# A minibinder against a Cytophagales OmpR family response regulator

The target is a DNA-binding response regulator of the OmpR family from Cytophagales, possibly a single domain of it.

Target sequence: MKIVIIEDEVDLGILMRKFLQRQIQDSSSNSIKIATTLADGLAFIEEIKPNWVLLDNNLPDGKGLDNIESIKAFESNPHIIMMSAMTNLREEAIRRGADHFLDKPISFTEIKKILEAE

Starting binder: ETLDEFFRRLLRRRGMSPREARRAFVRFLLRLADEVDEDDDEALEIIGEAIQLLRRFEEQGIPPREMFRRLRQFLRRRMRRRRRRRRRQ

Computed backbone of the complex, before any changes:
Amino acid sequence: MKIVIIEDEVDLGILMRKFLQRQIQDSSSNSIKIATTLADGLAFIEEIKPNWVLLDNNLPDGKGLDNIESIKAFESNPHIIMMSAMTNLREEAIRRGADHFLDKPISFTEIKKILEAE
Amino acid sequence: ETLDEFFRRLLRRRGMSPREARRAFVRFLLRLADEVDEDDDEALEIIGEAIQLLRRFEEQGIPPREMFRRLRQFLRRRMRRRRRRRRRQ
């Protein structure tokens, strides 16, 4: 399982990775990268070809919402979990190709459930 | 060091911005996360929720003293529920 977390609060990303790594049985085949900008996130997506992208909307260099289609166009075609405090973005995010939408504050347990169902 | 002891040390600094206070509280919370038992995923989730709450407080311009009060209340309530759930297991 390969995951890119795009979240500008690096400490939250680190804690999220710590939680997710404890849930995954075969950690030797897993990769969880944390990007604090869209640019770094897109570079990691190209590099590791993730199955999953956890995408925050408000990022220093743009909106996650505006990048959903670009992320889905990558070779790995990752599943996208969009994360936002603006609940009204749910329908638009799904329309643009996000597979899931989670309201902030993000529940780590809800992320786990989504990853386990797929 | 307890959250109350940490906050008292922080109060000695005058003119602290909400951003500076949030950064200080987040560092404290990450130290707590390093002490969480390997089987206590709920504690990590609670700390993650606290970090997100502090970000919201900063965005709202909430003063450091009020930020502390709300953080303390949140942690006390969530840790109390966590202890009840763990006793049922």

All structures and binding outcomes here are computer predictions, not measurements.

## Ile47Val/Ile51Asp

The Ile47Val/Ile51Asp mutant is predicted to lose much of the starting design's affinity. In helix 3 of the starting binder, Ile47 rests against target Leu15, while Ile51 grazes target Glu9, Leu12 and Leu15. The mutant cannot be placed reliably on the target, so its contacts are unknown. A charge beside two leucines, and near a glutamate, is a plausible cause.

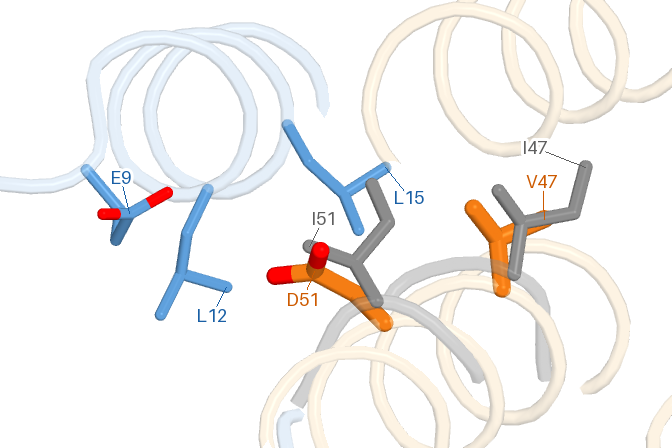
Ile47Val and Ile51Asp near target Glu9, Leu12 and Leu15, with old side chains gray, new ones orange and target residues blue. Throughout, dashed lines are the polar contacts of just the one model drawn; the text goes by what most predictions agree on, which may be fewer bonds.

## Asp37Trp/Leu44Tyr

With Asp37Trp/Leu44Tyr, the modelled interaction is undermined. Binder loop residue 37 gives up its backbone hydrogen bond to target Arg22, although binder Asp39 gains one. In helix 3, Tyr44 adds target Leu15 to the leucine's contacts with Lys18, Phe19 and Arg22, but neighbouring Glu45 loses a hydrogen bond to target Thr109. Either change could be responsible.

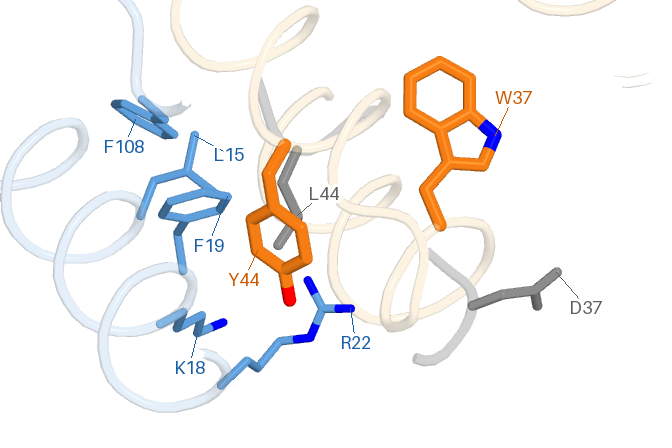
Leu44Tyr and Asp37Trp, with target Leu15, Lys18, Phe19, Arg22 and Phe108.

## Gln52Tyr/Arg55Tyr

For Gln52Tyr/Arg55Tyr, the prediction is an improvement, and this mutant becomes the running best. Both changes lie in helix 3. Tyr52 keeps the glutamine's contacts with target Leu12 and Pro105, exchanging Ile106 for Lys104. Tyr55 gives up a salt bridge with target Asp8 to lie against Glu9 and Asp11, hydrogen bonding to the latter. Binder Arg22 also switches its salt bridge from target Glu9 to Asp11. Tyrosine probably suits this mixed surface by offering both a broad ring and a hydroxyl.

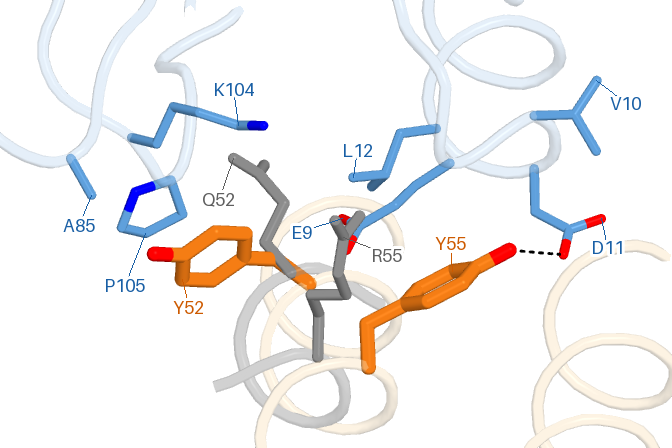
Gln52Tyr and Arg55Tyr, with target Glu9, Asp11, Leu12, Lys104 and Pro105.

## Glu38Asp/Asp39Tyr

The Glu38Asp/Asp39Tyr mutant is expected to engage the target about as strongly as the running best. Binder loop residue 38 keeps its backbone hydrogen bond to target Arg22, and residue 39 only brushes that arginine in either form. These side chains appear to matter little, and neither change is kept.

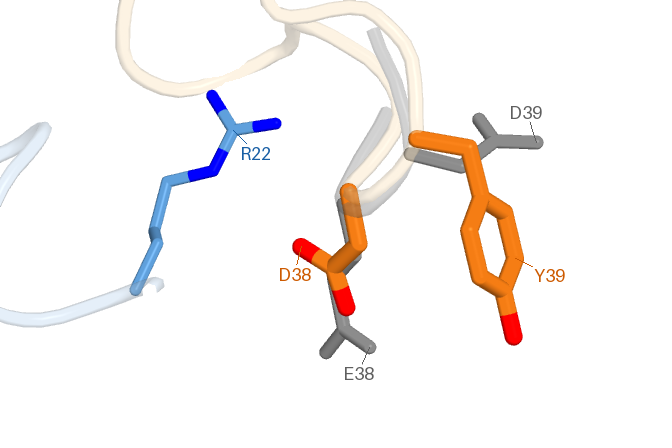
Glu38Asp and Asp39Tyr beside target Arg22.

## Ile51Thr/Tyr55Ser

The Ile51Thr/Tyr55Ser mutant is predicted to lose a great deal of affinity. Ile51 sits against target Leu12 in the running best, but threonine hardly reaches it. Ser55 hydrogen bonds to target Glu9 without replacing the tyrosine's packing or its bond to Asp11. Binder Arg22 loses its salt bridge too. Smaller, polar side chains probably leave this patch poorly covered.

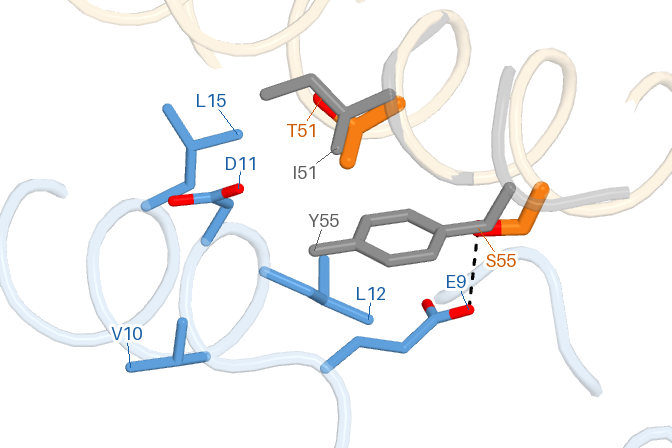
Ile51Thr and Tyr55Ser, with target Glu9, Asp11, Leu12 and Leu15.

## Glu45His/Glu49Lys

Glu45His/Glu49Lys weakens the computed interaction. In helix 3, Glu45 hydrogen bonds to target Ser107 and Thr109 and to the backbone of Phe108 and Thr109. Histidine still touches Ser107, but bonds instead to the Ile106 backbone. Residue 49 contacts target Pro105 with either charge, so the lost network at 45 is the likelier cause.

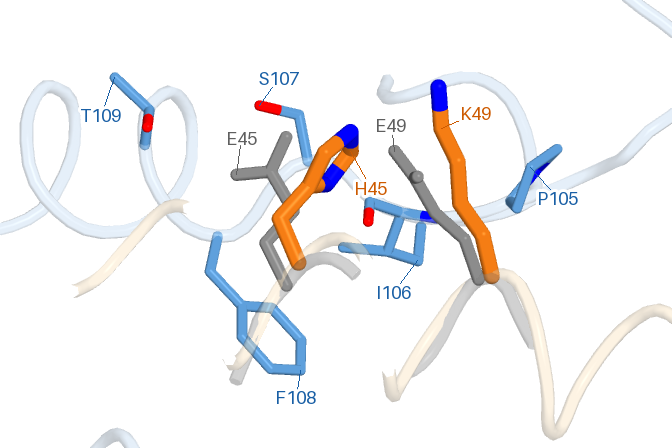
Glu45His and Glu49Lys along target Pro105 to Thr109.

## Arg22Ala/Asp37Leu

For Arg22Ala/Asp37Leu, the forecast is a large setback. Alanine removes the salt bridge from the binder's helix 2 to target Asp11, whereas Leu37 preserves the loop's backbone bond to target Arg22. Binder Tyr52 and Tyr55 also lose their packing against target Leu12 and Asp11, respectively. The binder's arginine may help hold that whole region in place.

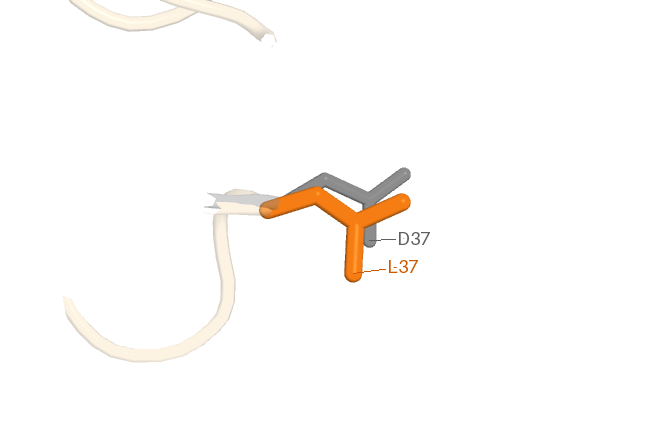
Asp37Leu, with no target residue near enough to be drawn.

## Leu44Pro/Arg56Leu

The Leu44Pro/Arg56Leu mutant is modelled as engaging the target far less strongly than the running best. Leu44 nestles against target Phe19, Arg22 and Phe108, which proline only skims. Proline also lacks a backbone NH and may distort helix 3. Further along that helix, Leu56 forfeits the salt bridge to target Glu9.

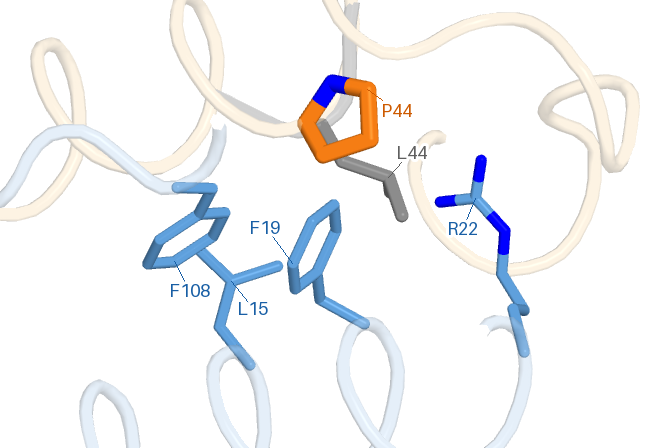
Leu44Pro, with target Leu15, Phe19, Arg22 and Phe108.

## Ile47Arg/Glu59Arg

The Ile47Arg/Glu59Arg mutant is expected to lose much of its affinity. Arg47 largely abandons target Leu15, and binder Leu44 comes away from target Phe108. Arg59, also in helix 3, removes a negative charge near target Glu9 but finds no stable partner. Any relief seems outweighed by placing a charge against a leucine.

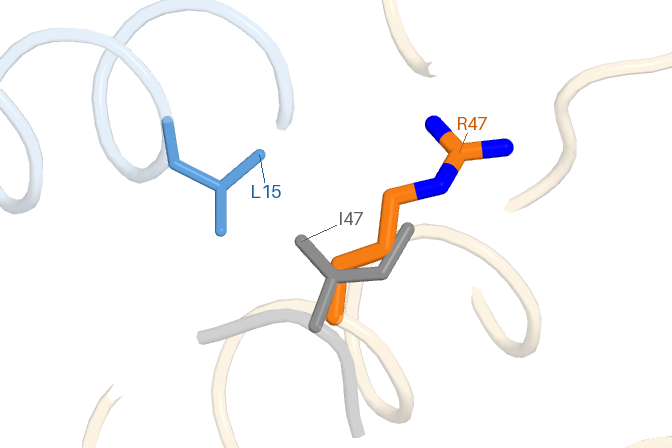
Ile47Arg beside target Leu15.

## Val26Ala/Asp41Ile/Leu44Phe/Glu45Asn

With Val26Ala/Asp41Ile/Leu44Phe/Glu45Asn, the predicted interaction is reinforced, and all four changes enter the running best. Ile41 trades the aspartate's polar bonds to target Gln23 and Lys112 for packing against Phe108, Thr109 and Lys112, while keeping Phe19. Phe44 extends the leucine's reach to target Leu15 and Lys18. Asn45 loses target Ser107 but retains hydrogen bonds to Thr109 and the Phe108 backbone.

In helix 2, Ala26 still touches target Asp11, and binder Leu30 gains target Ile14 and Lys18. Fuller nonpolar coverage of the two target phenylalanines is a reasonable explanation, though no single change can be credited.

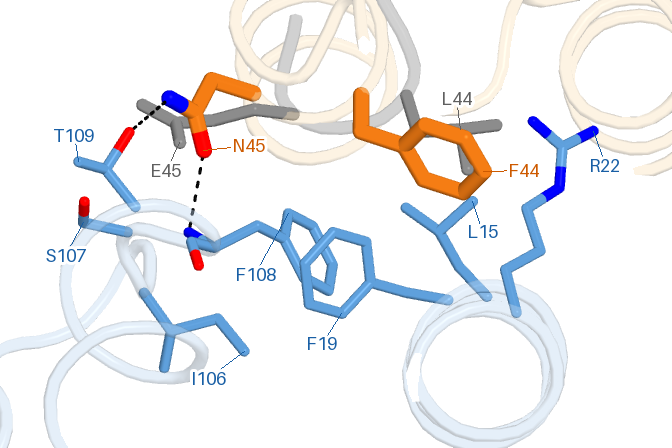
Leu44Phe and Glu45Asn, with target Leu15, Phe19, Arg22, Phe108 and Thr109.

## Ile47Leu/Tyr52His

Ile47Leu/Tyr52His is predicted to be neutral and is not carried forward. Leu47 preserves the nonpolar contact with target Leu15, which binder Ile51 now shares. His52 stays on target Pro105 but lets go of Leu12 and Lys104. A smaller ring seems adequate here, at least alongside Leu47.

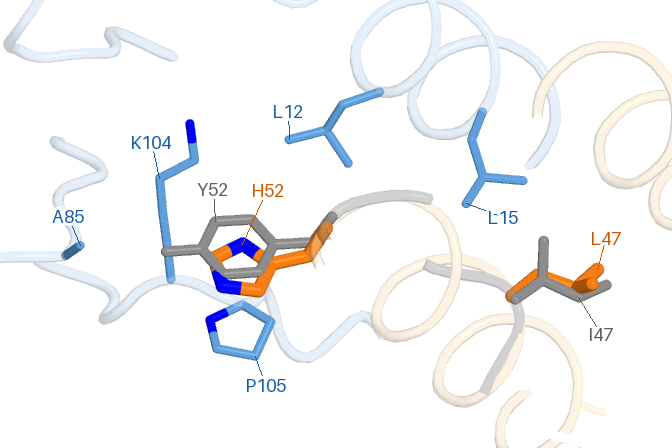
Ile47Leu and Tyr52His, with target Leu12, Leu15, Lys104 and Pro105.

## Arg13Ile/Glu38Pro

The Arg13Ile/Glu38Pro mutant is computed to bind about as strongly as the running best, which stands. Binder loop residue 13 makes no lasting target contact in either form. Pro38 settles against target Arg22, which the glutamate only grazes, while binder Phe44 loses target Lys18. These small shifts may cancel.

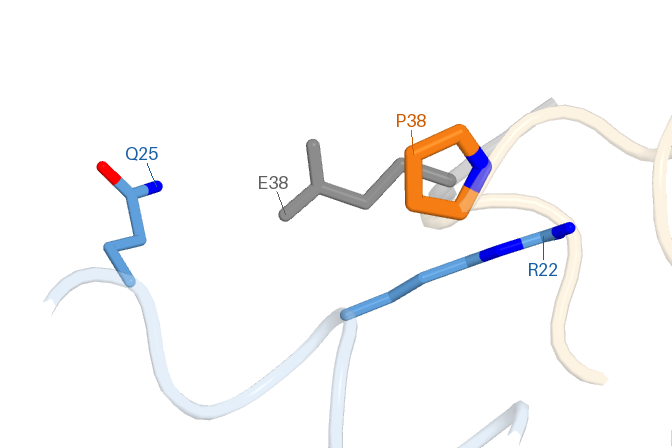
Glu38Pro beside target Arg22 and Gln25.

## Ala26Gly/Phe44Leu/Ile51Ala/Arg56Glu

The Ala26Gly/Phe44Leu/Ile51Ala/Arg56Glu mutant is predicted to lose affinity heavily. Gly26 and Ala51 scarcely reach target Asp11 and Leu12, respectively, and Leu44 keeps only target Phe108. Glu56 breaks the salt bridge with target Glu9, and binder Tyr55 loses a hydrogen bond to target Asp11. Thinner packing and an added acid near an acidic patch could both contribute.

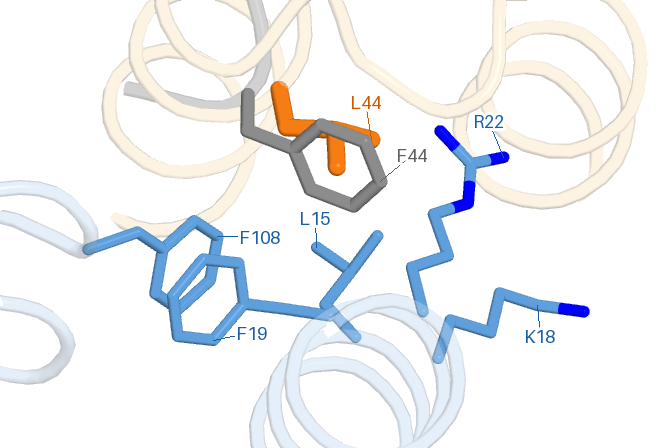
Phe44Leu, with target Leu15, Lys18, Phe19, Arg22 and Phe108.

## Phe44Leu/Asn45Asp

Under Phe44Leu/Asn45Asp, the modelled interaction is essentially undisturbed, and the running best stays. Leu44 covers less of the target but holds both Phe19 and Phe108. Asp45 keeps the hydrogen bonds to target Thr109 and the Phe108 backbone, and also touches Ser107. Leucine at 44 is therefore unlikely to explain the previous mutant's decline by itself.

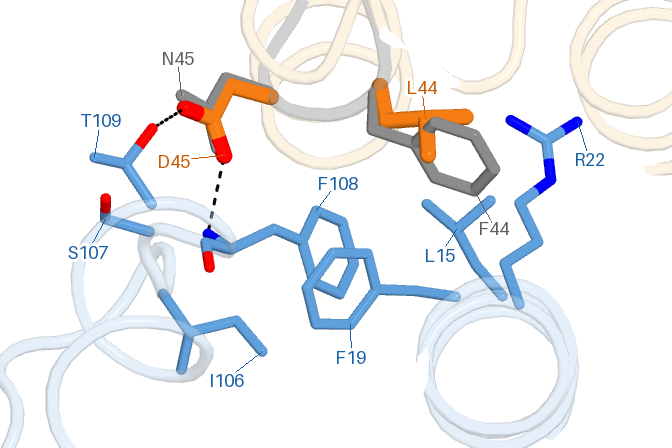
Phe44Leu and Asn45Asp, with target Phe19, Ser107, Phe108 and Thr109.

## Arg23Tyr/Ala26Lys/Asp34Gly/Val36Tyr

For Arg23Tyr/Ala26Lys/Asp34Gly/Val36Tyr, the prediction is a major setback. In helix 2, Tyr23 loses a marginal contact with target Asp11. Lys26 forms a salt bridge with that aspartate, but binder Arg22 loses its own. Gly34 gives up a salt bridge with target Lys18 and a backbone bond to target Arg22, although loop residue 36 keeps its equivalent bond. Binder Ala33 and Leu30 lose contacts too, suggesting that the end of helix 2 loosens.

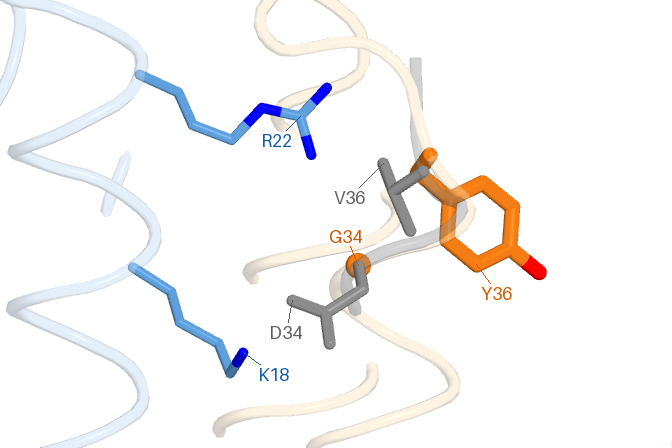
Asp34Gly and Val36Tyr, with target Lys18 and Arg22.

## Arg23Glu/Leu30Glu/Ile41Asn/Arg56Leu

The Arg23Glu/Leu30Glu/Ile41Asn/Arg56Leu mutant is expected to engage the target less strongly than the running best. Glu30, in helix 2, loses target Leu15 and Lys18 and brings a like charge close to Asp11. Asn41 retains only target Phe19. Glu23 makes no stable contact, and Leu56 cannot pair with target Glu9. Lost packing and poorer charge matching probably combine.

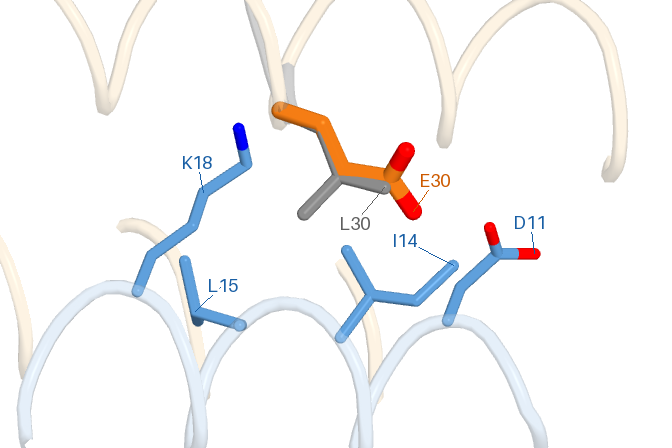
Leu30Glu, with target Asp11, Ile14, Leu15 and Lys18.

## The resulting design

The best design overall carries Val26Ala/Asp41Ile/Leu44Phe/Glu45Asn/Gln52Tyr/Arg55Tyr. It is predicted to bind far better than the starting design, and its interface is modelled with confidence.

Final binder: ETLDEFFRRLLRRRGMSPREARRAFARFLLRLADEVDEDDIEAFNIIGEAIYLLYRFEEQGIPPREMFRRLRQFLRRRMRRRRRRRRRQ

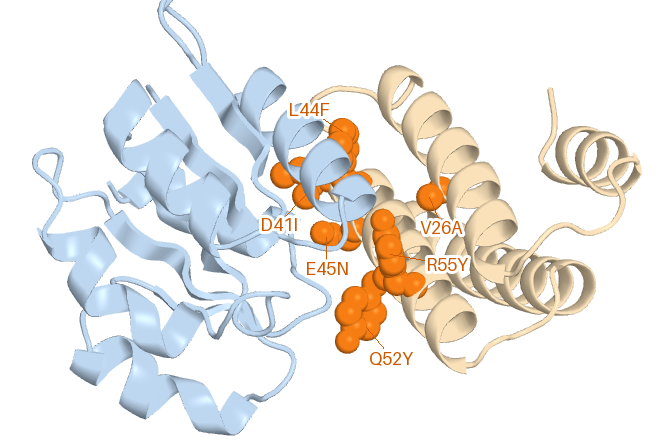
The whole final complex, with the target pale blue, the binder pale orange and side chains that differ from the start as orange spheres.

## What this target wants from a binder

Every mutant combines changes, so preferences at single positions are inferences. The predictions favor nonpolar side chains at binder positions 30, 41, 44, 47 and 51, covering target Leu12, Ile14, Leu15, Phe19 and Phe108. Phenylalanine or leucine serves at 44, and isoleucine or leucine at 47. They also favor tyrosine or histidine at 52 against target Pro105, and tyrosine at 55 against target Glu9 and Asp11.

Among polar contacts, they favor asparagine, aspartate or glutamate at 45, bonding to target Thr109 and the Phe108 backbone. Binder Arg22, Arg56 and Asp34 are worth keeping opposite target Asp11, Glu9 and Lys18, respectively. Target Arg22 is held mainly by the binder's backbone around 33 to 36, and the side chains at 38 and 39 appear flexible in identity.

The predictions argue against charges at 30, 47 or 51, smaller side chains at 51 or 55, proline at 44 and histidine at 45.